The target is a sigma-70-like protein from Conexibacter, possibly a single domain of it. Its site is made of helices and connecting loops, with hydrophobic side chains interspersed among charged ones.

Target sequence: MQVASEQEQVDEGEERVASLVERGLFASALEFYGAAGAAIDCGGSEKPALRLDLDALQAVRAAMGALERRIAIAWGAGLSYERIASITRLELELVELIVRRQRAEPAR

The starting binder is a 116-residue nanobody (VHH): QLQLVESGGGLVQAGGSMRLSCAASGTFSALFMGWHRQAPGKQRELVAKIVGPFTGYDDSVKGRFTISRDNTKNTVYLQMNSLKVEDTAVYYCAALTLDDGLTEYWGQGTQVTVSS

Computed backbone of the complex, before any changes:
Amino acid sequence: MQVASEQEQVDEGEERVASLVERGLFASALEFYGAAGAAIDCGGSEKPALRLDLDALQAVRAAMGALERRIAIAWGAGLSYERIASITRLELELVELIVRRQRAEPAR
Amino acid sequence: QLQLVESGGGLVQAGGSMRLSCAASGTFSALFMGWHRQAPGKQRELVAKIVGPFTGYDDSVKGRFTISRDNTKNTVYLQMNSLKVEDTAVYYCAALTLDDGLTEYWGQGTQVTVSS
């Protein structure tokens, strides 16, 4: 929630914030795809063919968490689901799910 | 749940071409798809992967195989050109989803046989 004085100074700040938000979101998506790509890579020559090892899963999980945080920031900054999906190359339905998970805890 | 169905395999003459398809059904949230193959008596090996905007290939198939994705049909393709007898294997489509924190899905496999 932003205070009223920030709204009044906001026109140039909103463009800078949107740009920073979009770049952070894009960078996190690239990191996530890198980790997930490594997890899909053929570990079968060195480990069980149908299983990910624990280190690979932890790397994907960490990158996924970072991406989910950036998606939440982008949503809170006013980016639409469609814009977030476009930047991240995620399916629209997955973006909606990620945002809804954060709304599913309404009271704390 | 996600189900993966491969199609397009069969018998082809060396030097020929073949296209495999992997159609996803159900709720499709898979971001990462790939093709693996396993020849008799050999270990399963990655052939090609598509991960977001990126693709990757095993060295033995670079320049001959192309992976692509059609998001409007929830389908991933493997175009195989200049096929060699060494390409004979069961080809498996695989996906890694985010639905419950990284679930692996595999198709049942499709046989590709390259005759000399």

All structures and binding outcomes here are computer predictions, not measurements. Numbering is sequential along each chain, not by an antibody scheme, and every change is in the binder.

## Mutant 1: P53R

P53R puts a long, positive side chain in CDR2. The starting design has no reliable pose, so the proline has no assignable contacts. Predicted binding is weaker, and the start remains the current lead. The mutant cannot be placed either, leaving the loss unexplained.

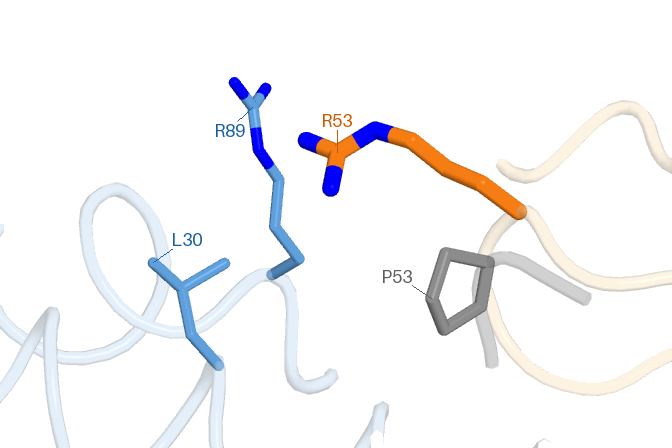
P53R near target L30 and R89, with the old binder laid onto the new pose, the old side chain gray, the new one orange and target residues blue. The close-ups each come from a single predicted structure, whose polar contacts are dashed; some don't hold up in repeat predictions, and the text doesn't count them.

## Mutant 2: V51Y and E104F

V51Y in CDR2 and E104F in CDR3 add aromatic rings to the still unplaced binder. Predicted affinity is higher, and both changes carry forward. A defined pose appears, with Y51 against target Y33 and G37, and F104 against target G43. Added nonpolar surface or the removal of a charge may help, but neither change can be credited alone.

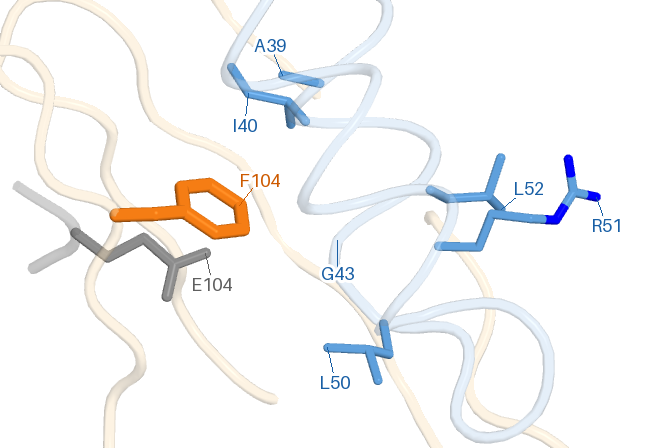
E104F with target A39, I40, G43, L50 and L52.

## Mutant 3: F104L

F104L replaces the ring lying against target G43 with a smaller aliphatic group. Binding is predicted to be weaker, so F104 stays. The pose becomes uncertain, suggesting that hydrophobicity alone is insufficient here and that the ring's size or flat face matters.

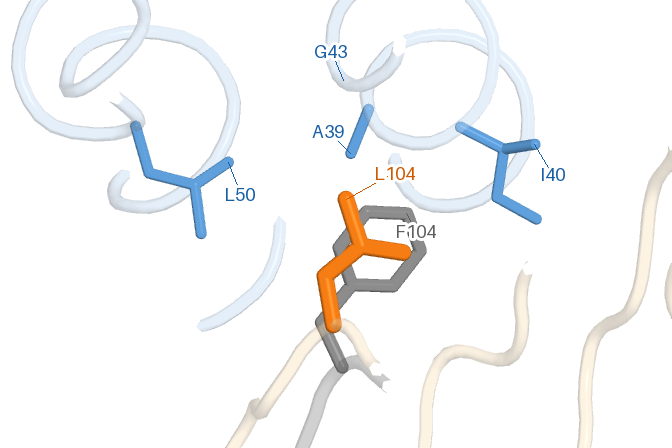
F104L with target A39, I40, G43 and L50.

## Mutant 4: G34Y and G101D

G34Y enlarges a CDR1 glycine that grazes target I40, while G101D alters a CDR3 glycine whose backbone hydrogen-bonds to target R61. Predicted binding is much weaker, and neither change is kept. No dependable pose remains. Tyrosine may lack room, or aspartate may disfavor a backbone shape that glycine allows.

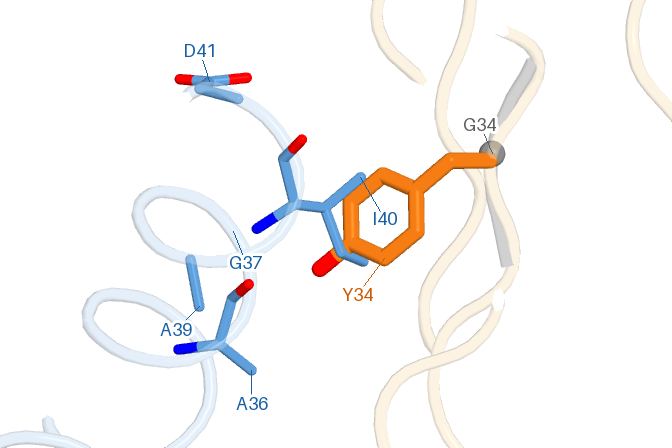
G34Y laid onto the earlier design's pose, near target A36, G37 and I40.

## Mutant 5: F32M and G101Q

F32M removes a CDR1 ring that contacts target F32, Y33 and A36, and G101Q adds a side chain where the backbone bonds to target R61. The pair has far lower predicted affinity and is dropped. With no settled pose, lost aromatic packing and a strained CDR3 are both plausible causes.

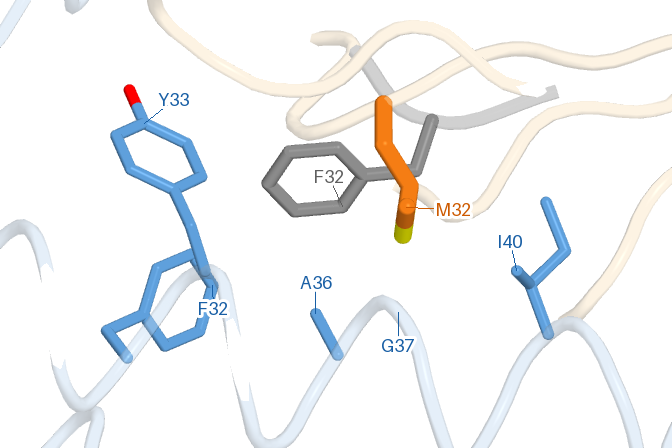
Binder F32M with target F32, Y33, A36 and I40.

## Mutant 6: K49Q and F54W

K49Q neutralizes a CDR2 lysine that forms a salt bridge with target D41, hydrogen-bonds to the target G37 backbone and lies along target I40. F54W enlarges a ring resting on target L30 and Y33. Predicted binding is far weaker, leaving the current lead unchanged. The binder loses its defined placement, perhaps through the missing charge pair or the bulkier indole.

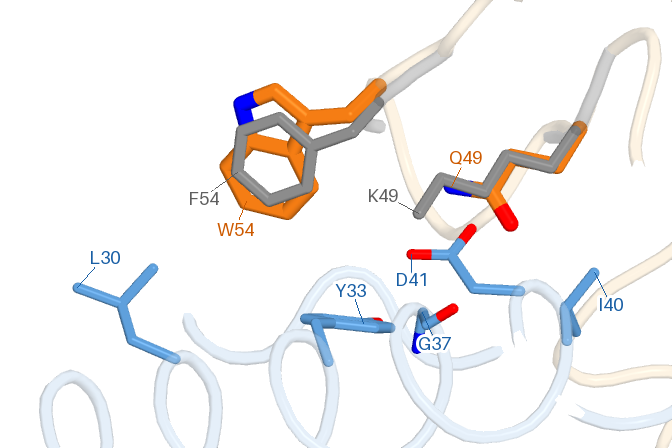
K49Q and F54W laid onto the earlier design's pose, with target L30, Y33, G37, I40 and D41.

## Mutant 7: Y51F and L98R

Y51F removes the hydroxyl from the ring beside target Y33 and G37. L98R puts a charge where a CDR3 leucine meets target F32, M64 and L94. Affinity is predicted to be much lower, and both are discarded. No trustworthy pose emerges. Arginine probably suits these nonpolar neighbors poorly, although the lost hydroxyl could also matter.

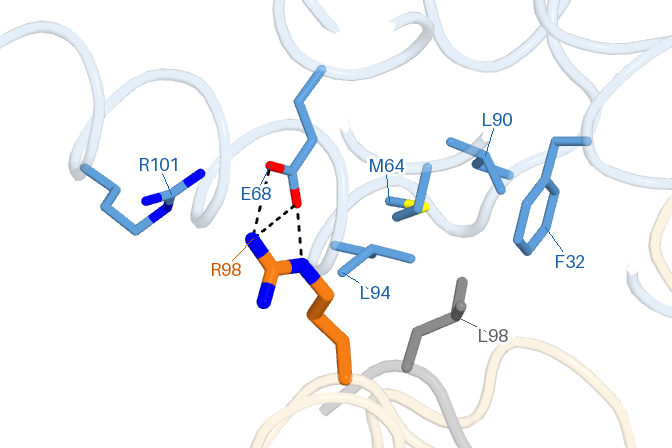
L98R with target F32, M64, E68, L94 and R101.

## Mutant 8: Y51G and L98Y

Y51G deletes the side chain touching target Y33 and G37, while L98Y places a phenol at the contact with target F32, M64 and L94. Predicted binding is much stronger, making this the current lead.

Y98 retains target M64 and L94 and adds hydrogen bonds to target E68 and R101, while G51 only brushes target Y33. The pose shifts, bringing binder F28 onto target E93, L94 and L97. Binder F32, H36 and L46 lose their packing with target F32, I40 and D41, respectively. Tyrosine plausibly suits a hydrophobic patch with a charged rim, and glycine may let the binder settle, but their shares of the gain are unknown.

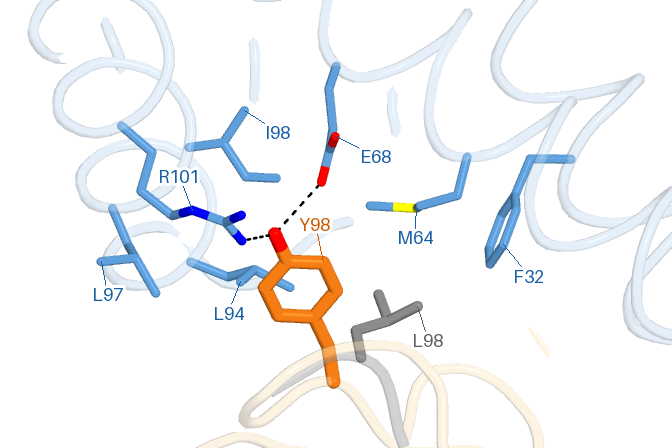
L98Y with target M64, E68, L94 and R101.

## Mutant 9: P53Y

P53Y replaces the CDR2 proline, which now sits against target Y33 and R89. The result is higher predicted affinity, and Y53 joins the current lead. It reaches target Q9, V10, G13, F26, L30 and R89 and hydrogen-bonds to the target I87 backbone. Nearby, the binder G52 backbone bonds to target R89, and binder F54 meets target E6. The ring likely fills a recess beyond proline's reach.

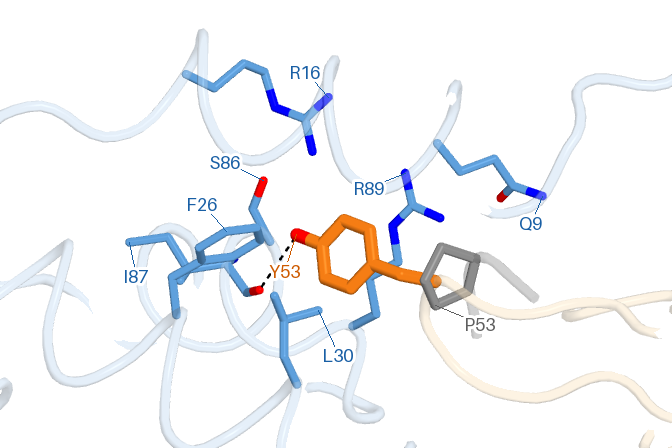
P53Y with target Q9, F26, L30, I87 and R89.

## Mutant 10: G51V and L102I

G51V adds a branched side chain where glycine skims target Y33. L102I reshapes a CDR3 leucine that touches target F32, V60, R61 and M64 and bonds to R61 through its backbone. Predicted binding is far weaker, so neither advances.

V51 presses against target Y33, and I102 keeps all but the target F32 contact. Binder L31 gains target L94, but binder F28 leaves target E93 and L94, and binder S29 loses its bond to target E91. Either change could be disturbing CDR1 from a distance.

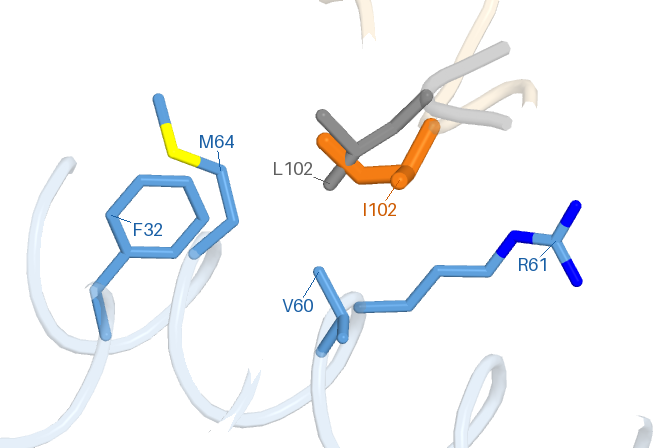
L102I with target F32, V60, R61 and M64.

## Mutant 11: G34S and G51V

G34S and G51V replace glycines in faint contact with target I40 and Y33, respectively. Much lower predicted affinity follows, and the glycines stay. S34 still only grazes I40, while V51 meets Y33 more fully. The pose moves, bringing binder L31, L46 and Y98 against target M64, I40 and R101, respectively, but pulling binder F28 off target E93, L94 and L97. That loss seems to outweigh the gains.

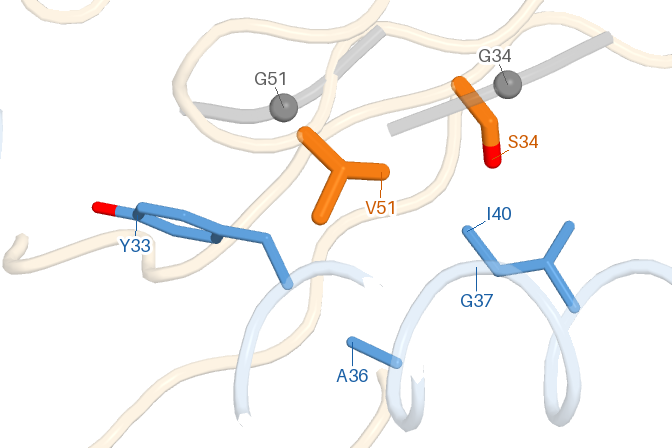
G51V and G34S with target Y33, A36, G37 and I40.

## Mutant 12: G34S and Y53P

G34S, at the light contact with target I40, now accompanies Y53P, which removes the ring lodged among target V10, F26 and L30. The mutant's predicted binding is much weaker, and it is set aside.

P53 reaches only target Y33 and R89, and S34 gains nothing. Binder S29 and L31 meet target L94 as binder F28 loses target E93, L94 and L97. The drop exceeds the earlier gain from P53Y, hinting that serine has its own cost.

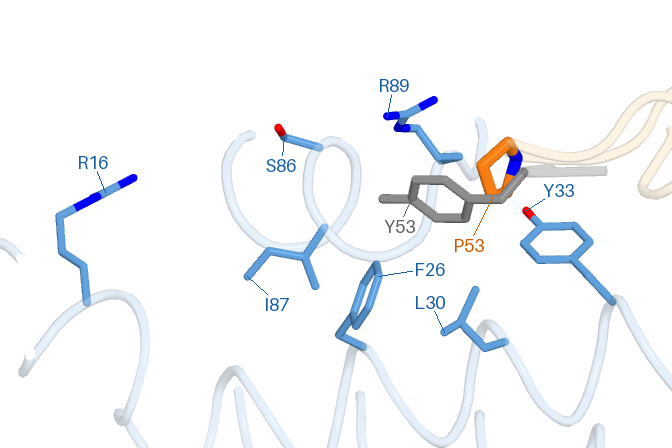
Y53P with target F26, L30, Y33, I87 and R89.

## Mutant 13: F28I and Y98D

F28I replaces the CDR1 ring spanning target E91, E93, L94 and L97. Y98D replaces the tyrosine that contacts target M64, L94 and I98 and bonds to target E68 and R101. Predicted affinity is far lower, and the current lead stands. The pose is no longer reliable. Both changes probably sacrifice packing around target L94, and aspartate may also repel target E68.

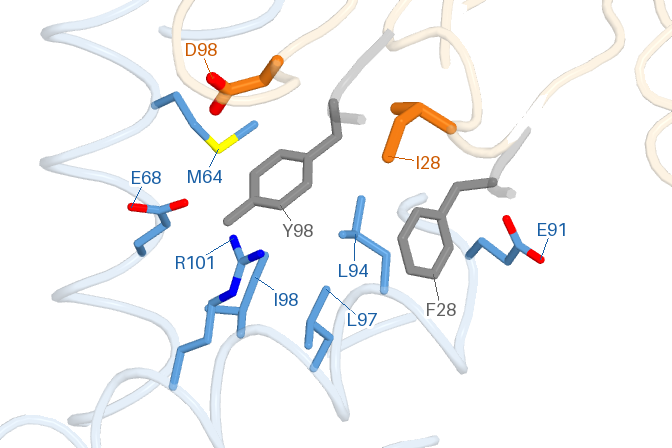
Y98D and F28I laid onto the earlier design's pose, with target M64, E68, E91, L94 and R101.

## Mutant 14: L31M and Y53P

L31M lengthens a CDR1 side chain touching target F32, and Y53P removes the tyrosine that contacts target F26 and L30 and bonds to target I87. Binding is predicted to be weaker, so neither is retained. M31 adds target M64 and L94, but P53 touches only target Y33, and binder F54 loses target E6. Methionine's extra reach apparently cannot make up for the missing tyrosine.

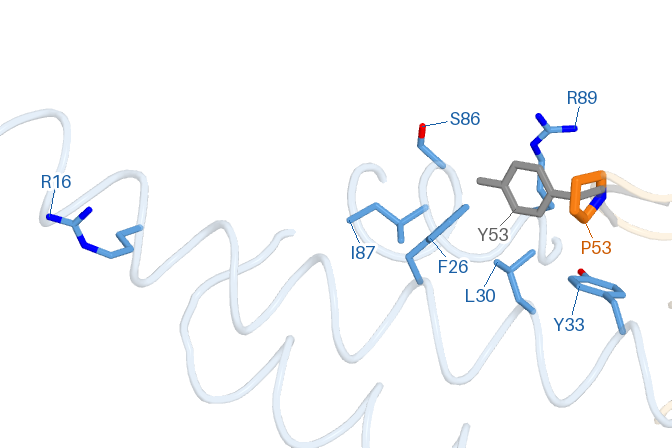
Y53P with target F26, L30, Y33 and I87.

## Mutant 15: F28K and G52M

F28K puts lysine in place of the ring on target E91, E93, L94 and L97. G52M enlarges the glycine whose backbone bonds to target R89. Together they give much weaker predicted binding and are dropped.

K28 makes only glancing contact with target E91, despite their opposite charges. M52 keeps the backbone bond and leans on target Y33 and R89. Binder Y53 trades target V10 and the I87 bond for target Y33 and a bond to R89, while binder L96 loses target F32. Lost CDR1 packing and a displaced Y53 may both contribute.

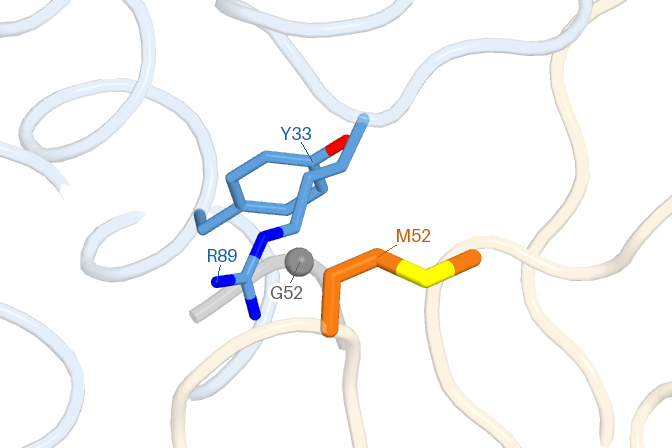
G52M with target Y33 and R89.

## Mutant 16: G51V

G51V alone replaces the glycine that brushes target Y33. Predicted affinity is much lower, so G51 stays. Valine makes fuller contact with Y33, but the pose shifts: binder Y98 lies against target R101, while binder F28 comes off target E93, L94 and L97.

This change suffices for a loss like those in mutants 10 and 11. Since tyrosine fits here in an earlier pose, the likely problem is valine's branching near the backbone, or a lack of room in this particular pose.

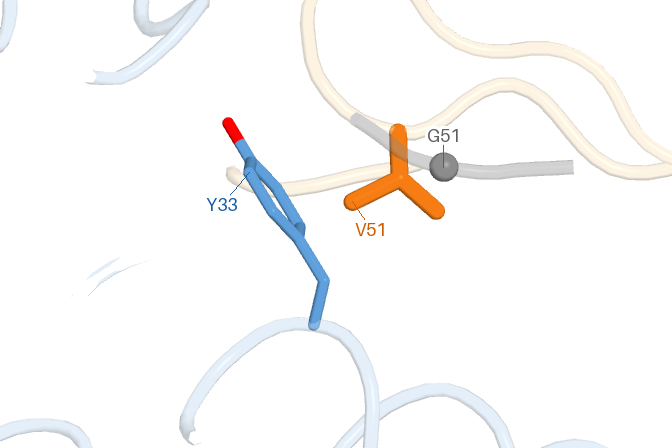
G51V beside target Y33.

## Mutant 17: K49D and F104H

K49D reverses the charge of the lysine that pairs with target D41 and contacts target G37 and I40. F104H puts a more polar ring where phenylalanine now meets target A39, I40 and L52. Far weaker predicted binding leaves the current lead in place. The mutant cannot be positioned reliably, and both repulsion from D41 and poorer hydrophobic packing are plausible reasons.

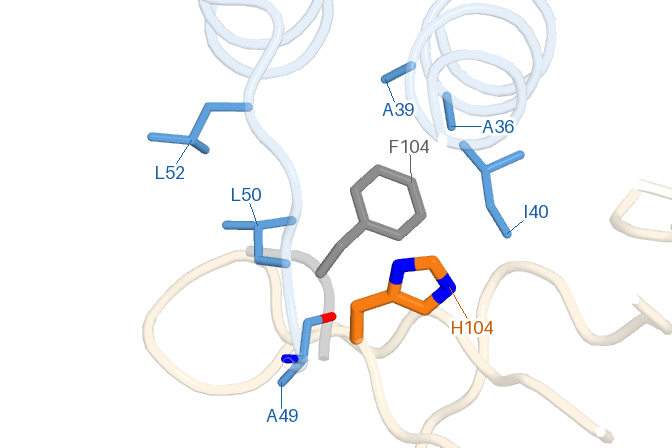
F104H with target A39, I40, L50 and L52.

## Mutant 18: G52A and T103E

G52A adds a methyl group where the binder backbone bonds to target R89. T103E makes an acid of a CDR3 threonine that just reaches target R61. Affinity is predicted to be far lower, and neither is adopted.

A52 keeps the bond and touches target Y33 and R89, while E103 finds no lasting partner. New contacts include a salt bridge from binder D100 to target R101, yet binder F28 loses target E93, L94 and L97. Even a methyl may tilt the binder, though an effect of glutamate cannot be excluded.

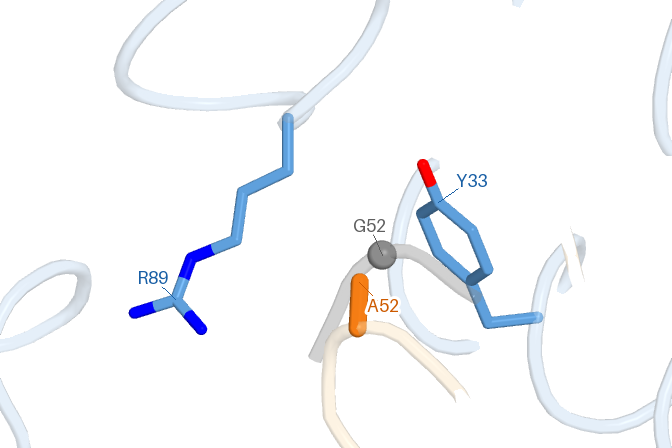
G52A with target Y33 and R89.

## Mutant 19: L102I

L102I alone moves the branch point of the side chain against target F32, V60, R61 and M64. Predicted binding is essentially unchanged, and the current lead keeps leucine. I102 preserves those contacts and the backbone bond to R61, although binder L96 and F104 lose target F32 and A39, respectively. This patch seems to accept either isomer, which points to G51V as the main liability in mutant 10.

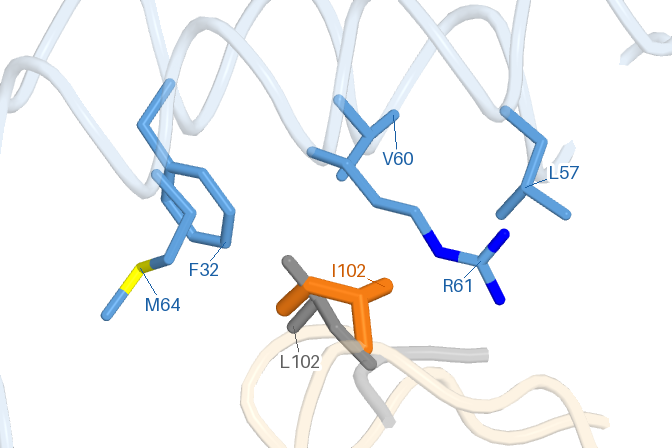
L102I with target F32, L57, V60, R61 and M64.

## The resulting design

The best design overall is mutant 9, which carries V51G, P53Y, L98Y and E104F. It has a confidently modelled interface and much stronger predicted binding than the start.

Final sequence: QLQLVESGGGLVQAGGSMRLSCAASGTFSALFMGWHRQAPGKQRELVAKIGGYFTGYDDSVKGRFTISRDNTKNTVYLQMNSLKVEDTAVYYCAALTYDDGLTFYWGQGTQVTVSS

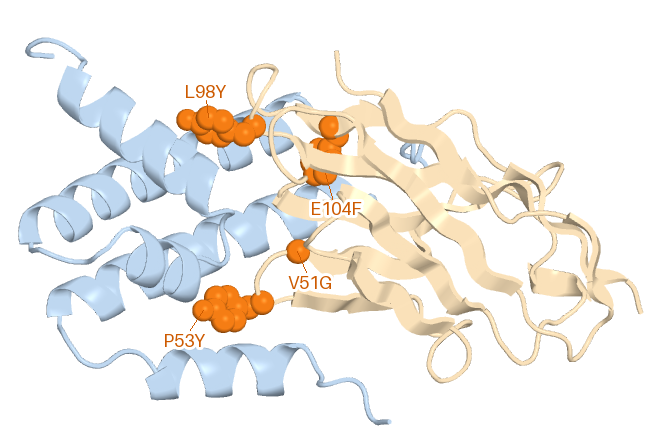
The whole final complex, with the target pale blue, the binder pale orange and side chains that differ from the start as orange spheres.

The predictions favor aromatic side chains spread across all three binder loops. Tyrosine suits position 53, where it meets target F26 and L30 and bonds to the I87 backbone, and position 98, where it covers target M64 and L94 and bonds to E68 and R101. Phenylalanine suits position 104, beside target I40 and L52, and position 28, whose departure from target L94 and its neighbors repeatedly accompanies large predicted losses. Single changes support Y53 and F104, whereas the case for Y98 and F28 rests on paired changes and contacts.

Between these anchors, the modelled interface uses binder rings F32 and F54 around target Y33, a positive binder K49 opposite target D41, and leucine or isoleucine at binder 102 against target V60 and M64. The predictions also favor glycine at binder 51 and, on evidence from paired changes only, at 34, 52 and 101.

They argue against valine at 51, proline at 53 and leucine at 104, and less directly against charges at 28 or 98 and the loss of lysine at 49. Extra bulk at the interface glycines appears best avoided, since a contact gained there can come with the loss of aromatic packing elsewhere.